# Side-chain substitutions in a minibinder against an Embleya DUF222 protein

The target was a DUF222 domain-containing protein from Embleya, and the sequence used may represent a single domain of it. Its binding site lay mainly along the N-terminal helix, with contributions from a nearby loop and a more distant helical stretch. The starting design was a 66-residue minibinder that faced this site with two helices. All structures and effects on binding described here were computed, not measured in a laboratory.

Target sequence: MKIGRLTYSVTLVEGLVLSELSRLTGLPPGLRARKLAGRSAGAIGKALQDPGNIGHVTEPAVREWLRVAGEELAAVARLSQALLHARPAEAGEEPRLHRWPVEAGESFDITHEWLDTAQSTVDDAIRQVDRSRVPSRV

Starting binder sequence: SEEEIREVVEEIIFLLRESARKGLVTAEILPFNLISLKRMLREMYGAENVRDFIKQLESTVEELTS

A model of the two together, with the target as the first chain:
């Protein structure tokens, strides 16, 4: 099911980032995995991009990973918000996967096409976060 | 609906098992992945509606981290 797959992939990006944060040493308190665990992709991404946190990190490889991970989580955060606000079609409504309630009275439909595009975005995020990881041997 | 929630959770459990089998997620990643999954499901469907499904996820991760 595409919604389950997308949900899993979003949480995998978060899990990869948190796992890497717990493995790295010398990180400031604002980047400790225990502090960030359970927060949204947006909140974690914001912490990674915060100059107050980045300014304490001197190793270039760690700084580059923080930059990549922060950017990818920001992209993922927009997609995770769509999932959080999606509602399934009600009985008697026209067929669709989910409807996004919008404040302005418009609805946003989560379609198979939207899900395919979102899945590709998150798959790329997984690859970028994983590929930029700091080697443990270094 | 409960049937929709079940379908989503069953897909997630399938993907967790496949990823672990293929070595794509490890004992280091799984605990954080579980925390994020529980948060997402509670936010998507309400904590009261996913409690039993979350226990199912917890058991799955426990098996995979043996």
């Amino acid at each position: 099911m595409k919604i389950g797959r997308l949900t899993y992939s979003v949480t995998l990006v978060e899990g990869l980032v948190l796992s890497e944060l717990s493995r790295l040493t010398g990180l400031p308190p604002g980047l400790r995995a225990r502090k960030l665990a359970g927060r949204s992709a947006g909140a974690i991404g914001k912490a990674l991009q915060d100059p107050g946190n980045i300014g304490h990190v001197t190793e270039p490889a760690v700084r580059e990973w923080l930059r990549v991970a922060g950017e990818e989580l920001a992209a993922v955060a927009r997609l995770s918000q769509a999932l959080l606000h999606a509602r399934p079609a009600e009985a008697g409504e026209e067929p669709r996967l989910h409807r996004w309630p919008v404040e302005a009275g418009e609805s946003f439909d989560i379609t198979h096409e939207w899900l395919d595009t979102a899945q590709s975005t998150v798959d790329d995020a997984i690859r970028q976060v994983d590929r930029s990881r700091v080697p443990s041997r270094v | 609906s409960e049937e929709e929630i079940r379908e989503v959770v069953e897909e997630i459990i399938f993907l967790l098992r496949e990823s672990a089998r293929k070595g794509l997620v490890t004992a280091e990643i799984l605990p954080f992945n579980l925390i994020s999954l529980k948060r997402m499901l509670r936010e998507m469907y309400g904590a009261e509606n996913v409690r039993d499904f979350i226990k199912q996820l917890e058991s799955t991760v426990e098996e995979l981290t043996s």

Each mutant was made from the running best, initially the starting design, and compared with it. Substitutions always refer to the binder.

## 1. F32→L

Binder F32, in helix 2, lay against a patch formed by target L18, S19, S22, A33 and A37. With leucine in its place, the mutant ranked worse. L32 reached only target L18 and S19, and binder N33 lost its hydrogen bond to target T11. The smaller side chain probably could not span the patch as the aromatic ring had.

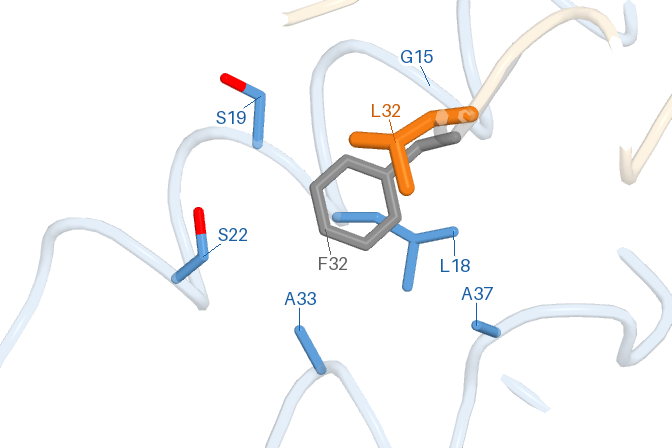
F32→L beside target L18, S19, S22, A33 and A37, with the old side chain in gray, the new one in orange and target residues in blue. Here and below, any dashes link polar atoms that lie close in one sampled model; the text goes by what most predictions agree on, which may be fewer bonds.

## 2. E11→L

In helix 1, binder E11 touched target M1 and G4. Changing it to leucine gave a large predicted loss. L11 kept those contacts and added target R5, while binder I12 lost contact with target G4. A branched hydrophobic group may have fitted poorly beside the target's positively charged N-terminal region.

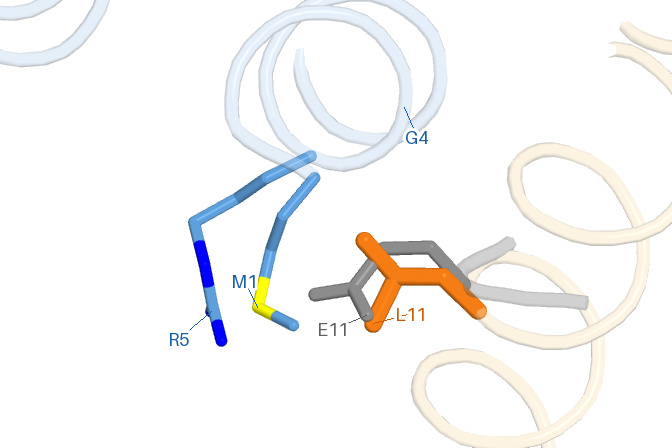
E11→L with target M1, G4 and R5.

## 3. S36→D

Binder S36, in helix 2, sat against target T11 and E14 and formed a hydrogen bond with the latter. The aspartate mutant ranked far worse. D36 lost that bond and placed its negative charge close to target E14, making repulsion a likely cause. The bond from binder N33 to target T11 also disappeared.

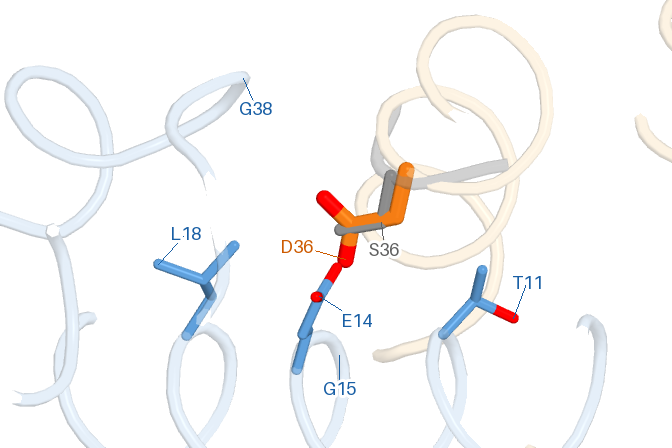
S36→D with target T11, E14, G15 and L18.

## 4. E11→L/M44→L

This mutant paired leucine at binder E11, next to target M1 and G4, with leucine at binder M44, which touched target L84 from helix 2. The result was a large predicted loss. L11 again reached target R5, and L44 added target L83. E11→L alone had been similarly costly, so it could account for the result, leaving the effect of M44→L unresolved.

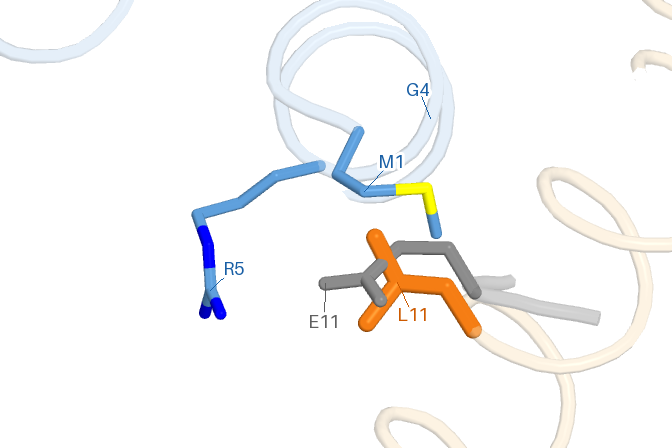
E11→L with target M1, G4 and R5.

## 5. L16→Q

Binder L16, in helix 1, rested on the ring of target Y8. Glutamine here left the ranking about the same, and the starting design was retained. Q16 still contacted target Y8, and binder N33 gained a hydrogen bond to the backbone of target T11. The position apparently did not require a strictly hydrophobic side chain.

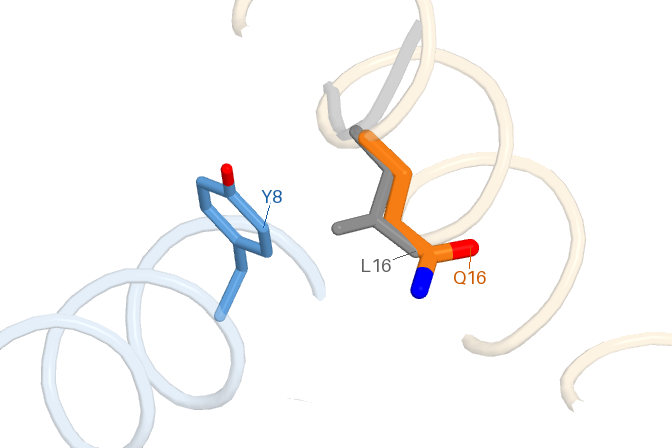
L16→Q with target Y8.

## 6. E11→F

Phenylalanine was placed at binder E11, the neighbor of target M1 and G4. This mutant ranked far worse. F11 touched target M1, G4 and R5, and binder E7 gained contact with target M1. As with leucine, added contact brought no benefit, suggesting that bulky hydrophobic groups did not suit this spot.

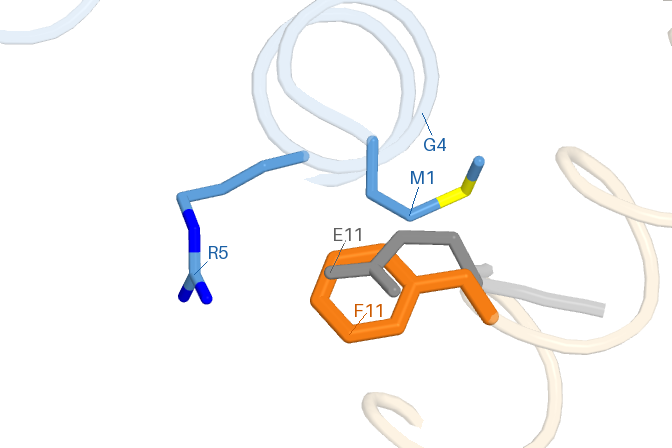
E11→F with target M1, G4 and R5.

## 7. E4→T/E7→R

Two glutamates near the start of helix 1 were replaced: binder E4, which contacted target P88, and binder E7, which only grazed target M1. The pair produced a predicted gain and became the running best. T4 and R7 each made only marginal contact with target M1, so the contacts did not explain the gain. Reducing the acidic binder's negative charge may have helped, but neither substitution was tested alone.

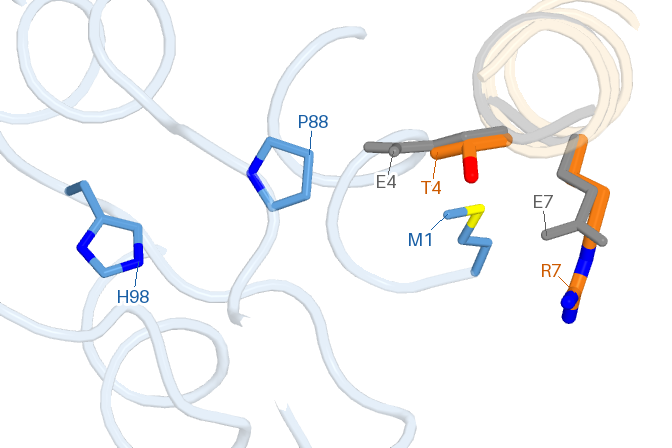
E4→T/E7→R with target M1, P88 and H98.

## 8. E11→D/F32→D

Aspartate replaced both binder E11, which now touched target G4 and formed a salt bridge with target R5, and binder F32, which covered the patch from target L18 to A37. A large predicted loss followed. D11 gave up the salt bridge and hydrogen-bonded to the backbone of target M1, while D32 touched only target G15 and L18. A short, charged group on this largely nonpolar patch was a plausible cause, although the two effects could not be separated.

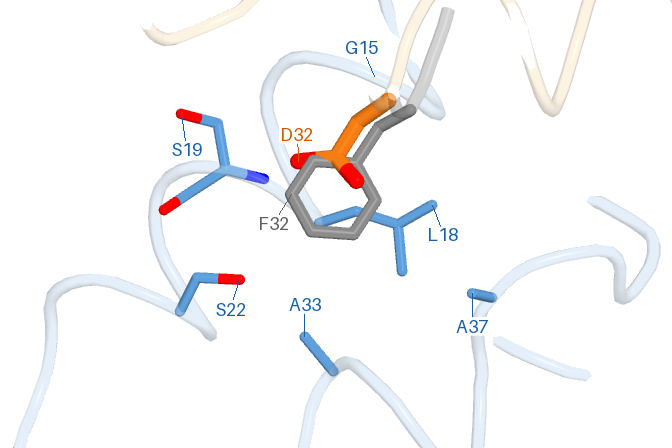
F32→D with target G15, L18, S19, S22, A33 and A37.

## 9. E11→A/L15→G

Two helix 1 side chains were cut back: binder E11, the salt-bridge partner of target R5, and binder L15, which lay against target R5 and Y8. The ranking was essentially unchanged, and the mutant was not carried forward. A11 touched target M1 and G4, and G15 scarcely reached target Y8. New contacts, including binder V8 with target G4 and binder L24 with target L12, may have compensated. The salt bridge thus appeared dispensable in this combination, suggesting that the losses with leucine and phenylalanine owed more to hydrophobic bulk than to missing charge.

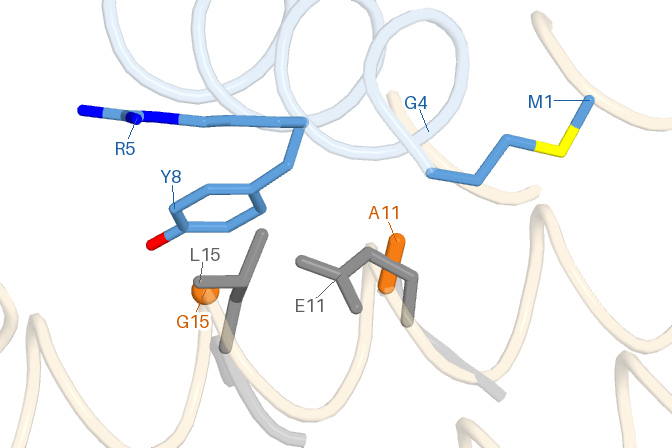
E11→A/L15→G with target M1, G4, R5 and Y8.

## 10. S19→V/E43→R

Binder S19, in helix 1, hydrogen-bonded to target Y8, and binder E43, in helix 2, touched target L84. Their replacement by valine and arginine gave no clear predicted gain or loss, so the running best stood. V19 exchanged the hydrogen bond for nonpolar contact with target Y8, and R43 still touched target L84. Binder R39 lost its salt bridge to target E14. Either these polar interactions mattered little or opposing effects canceled.

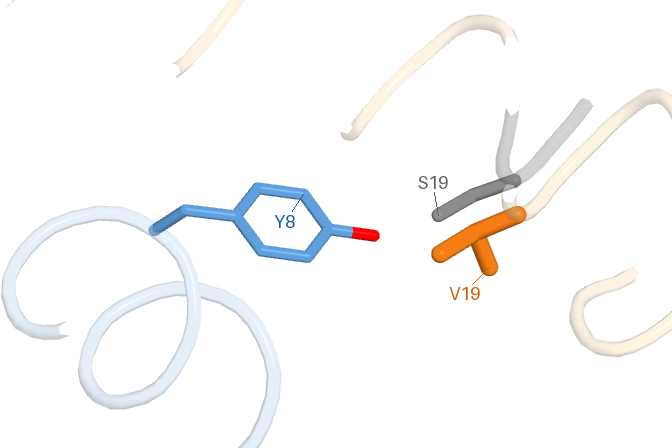
S19→V with target Y8.

## 11. L16→F

Binder L16, in contact with target Y8, was enlarged to phenylalanine. The mutant ranked worse. F16 still met target Y8, and binder F32 and N33 gained contacts with target G15 and L12, respectively. These contacts did not account for the loss. Since glutamine had been tolerated, the rigid ring may have been harder to accommodate than a slimmer side chain.

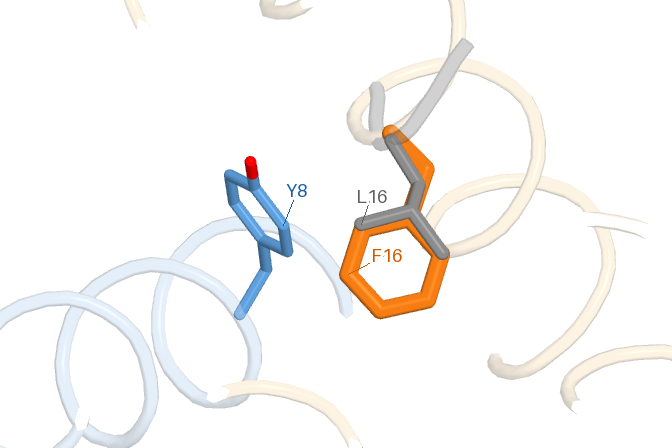
L16→F with target Y8.

## 12. L37→Y

Tyrosine replaced binder L37, a helix 2 residue resting on target T11. The outcome was a predicted loss. Y37 spread across target T7, Y8 and T11, but binder I12 lost target Y8, binder F32 lost target S22, and binder N33 lost its bond to target T11. The larger side chain seemed to gain its contacts at the expense of its neighbors.

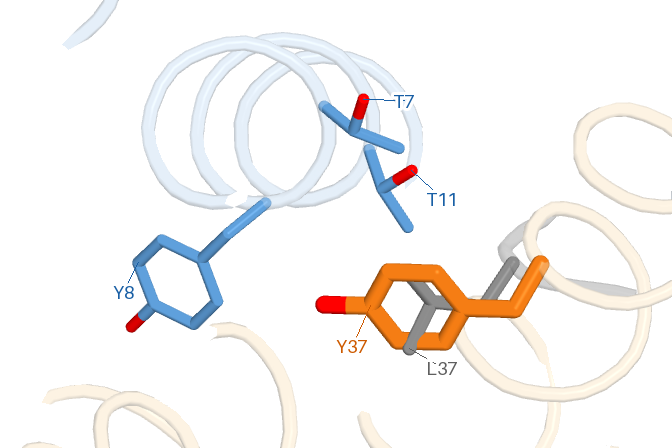
L37→Y with target T7, Y8 and T11.

## 13. S36→T/L37→R

Adjacent residues were changed together: binder S36, hydrogen-bonded to target E14, and binder L37, lying on target T11. This combination ranked far worse. T36 bonded to the backbone of target T11 instead of to E14, while R37 touched target Y8 and bonded to target T11. Binder N33 lost its own bond to that threonine. Crowding around target T11 was a possible cause, but neither substitution could be singled out.

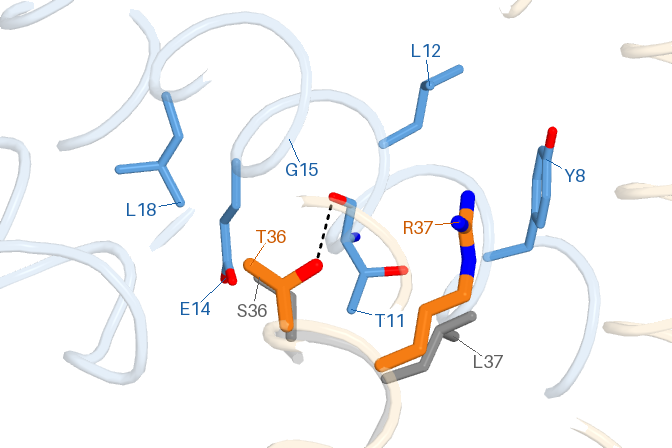
S36→T/L37→R with target Y8, T11, L12, E14, G15 and L18.

## 14. F32→L/M44→F

Leucine replaced binder F32 on the patch around target L18, and phenylalanine replaced binder M44 beside target L84. Together they gave a large predicted loss. L32 retained only target L18, F44 contacted target L83 and L84, and the bond from binder N33 to target T11 was lost. The drop exceeded that of F32→L alone, but the running best had changed in between, so the role of M44→F remained uncertain.

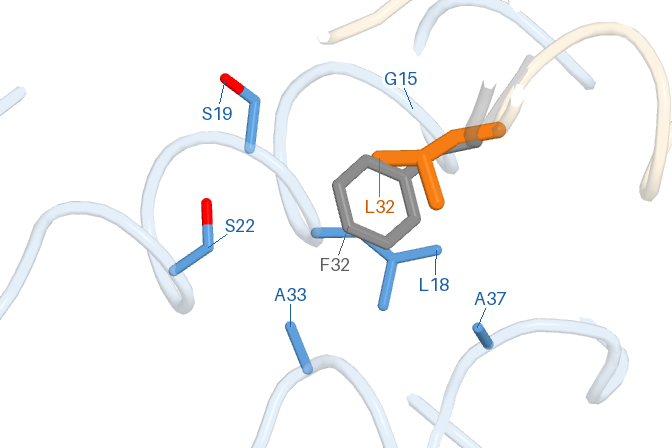
F32→L with target L18, S19, S22, A33 and A37.

## 15. N33→Q

Binder N33, in helix 2, formed a hydrogen bond with target T11. Lengthened to glutamine, it ranked better, and this mutant became the running best. Q33 kept the bond, added another to the backbone of target Y8, and lay against target T11 and L12. Binder V25 also gained contact with target L12, although binder I12 and M40 lost some contacts. The extra methylene probably let the amide reach further along the target helix while supplying nonpolar surface.

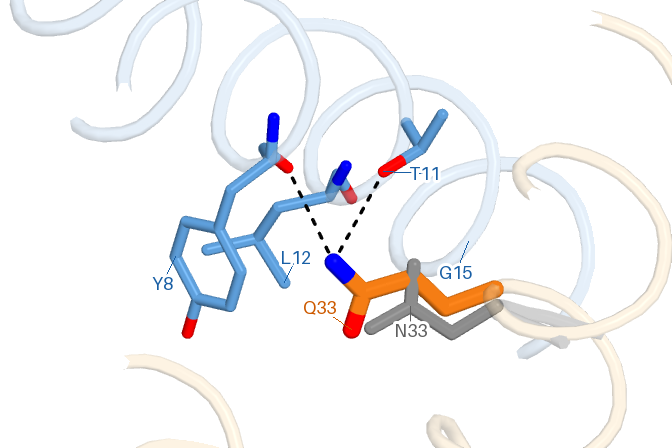
N33→Q with target Y8, T11, L12 and G15.

## 16. S36→I

Isoleucine replaced binder S36, the hydrogen-bond partner of target E14. A predicted loss resulted. I36 still touched target T11 and E14 but could not form the side-chain bond, and binder Q33 lost its bond to the backbone of target Y8. Every replacement at position 36 had enlarged the side chain and lost the bond to target E14, suggesting that serine's size and hydroxyl placement both mattered.

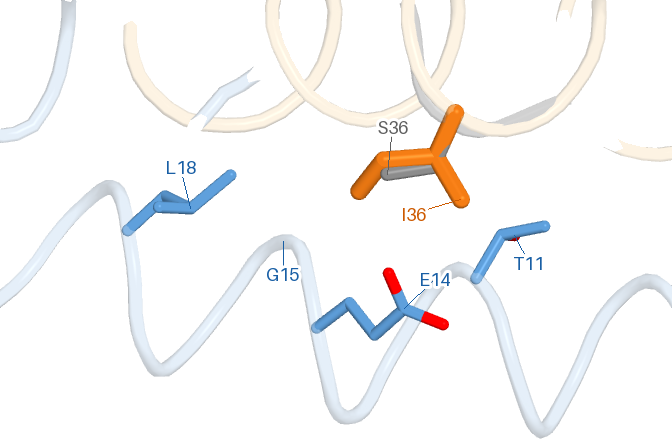
S36→I with target T11, E14, G15 and L18.

## 17. F32→M/E43→P

Methionine replaced binder F32 on the patch spanning target L18 to A37, and proline replaced binder E43 next to target L84. The double mutant ranked worse. M32 touched only target L18, P43 kept contact with target L84, and binder V25 lost target L12. Reduced coverage of the patch and the tendency of proline to disrupt helices could each have contributed.

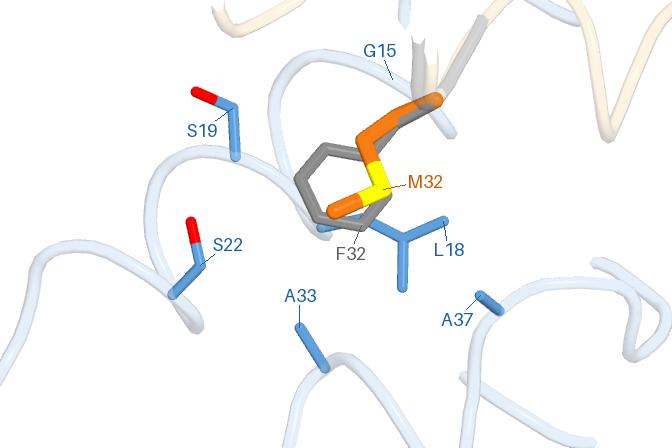
F32→M with target L18, S19, S22, A33 and A37.

## The overall best design

The best design was mutant 15, carrying E4→T/E7→R/N33→Q. It ranked far better than the starting design, and its interface was predicted with confidence.

Final binder sequence: SEETIRRVVEEIIFLLRESARKGLVTAEILPFQLISLKRMLREMYGAENVRDFIKQLESTVEELTS

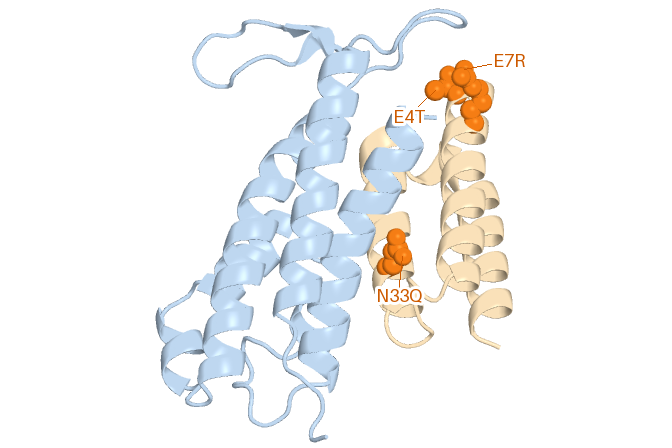
The final complex, with the target in pale blue, the binder in pale orange and the side chains that differ from the start as orange spheres.

## What this target wants from a binder

The predictions favored an interface centered on binder helix 2. Position 32 did best with phenylalanine, covering target L18, S19, S22, A33 and A37. Position 33 favored glutamine, long enough to bond to both target T11 and the backbone of target Y8. Position 36 favored a small serine bonded to target E14, and position 37 did best with leucine against target T11. Binder R39 paired with target E14, and binder M40 and M44 supplied hydrophobic contact around target L83 and L84, although none of these was tested alone.

On binder helix 1, the predictions favored T4 and R7 together over the original glutamates. Position 11 accepted glutamate, or alanine when paired with G15, and position 16 accepted leucine or glutamine.

The predictions argued against bulky hydrophobic groups at binder position 11, aromatic rings at 16 and 37, smaller side chains at 32, and larger ones at 36, especially an acid facing target E14. Extra contact alone did not signal a predicted gain.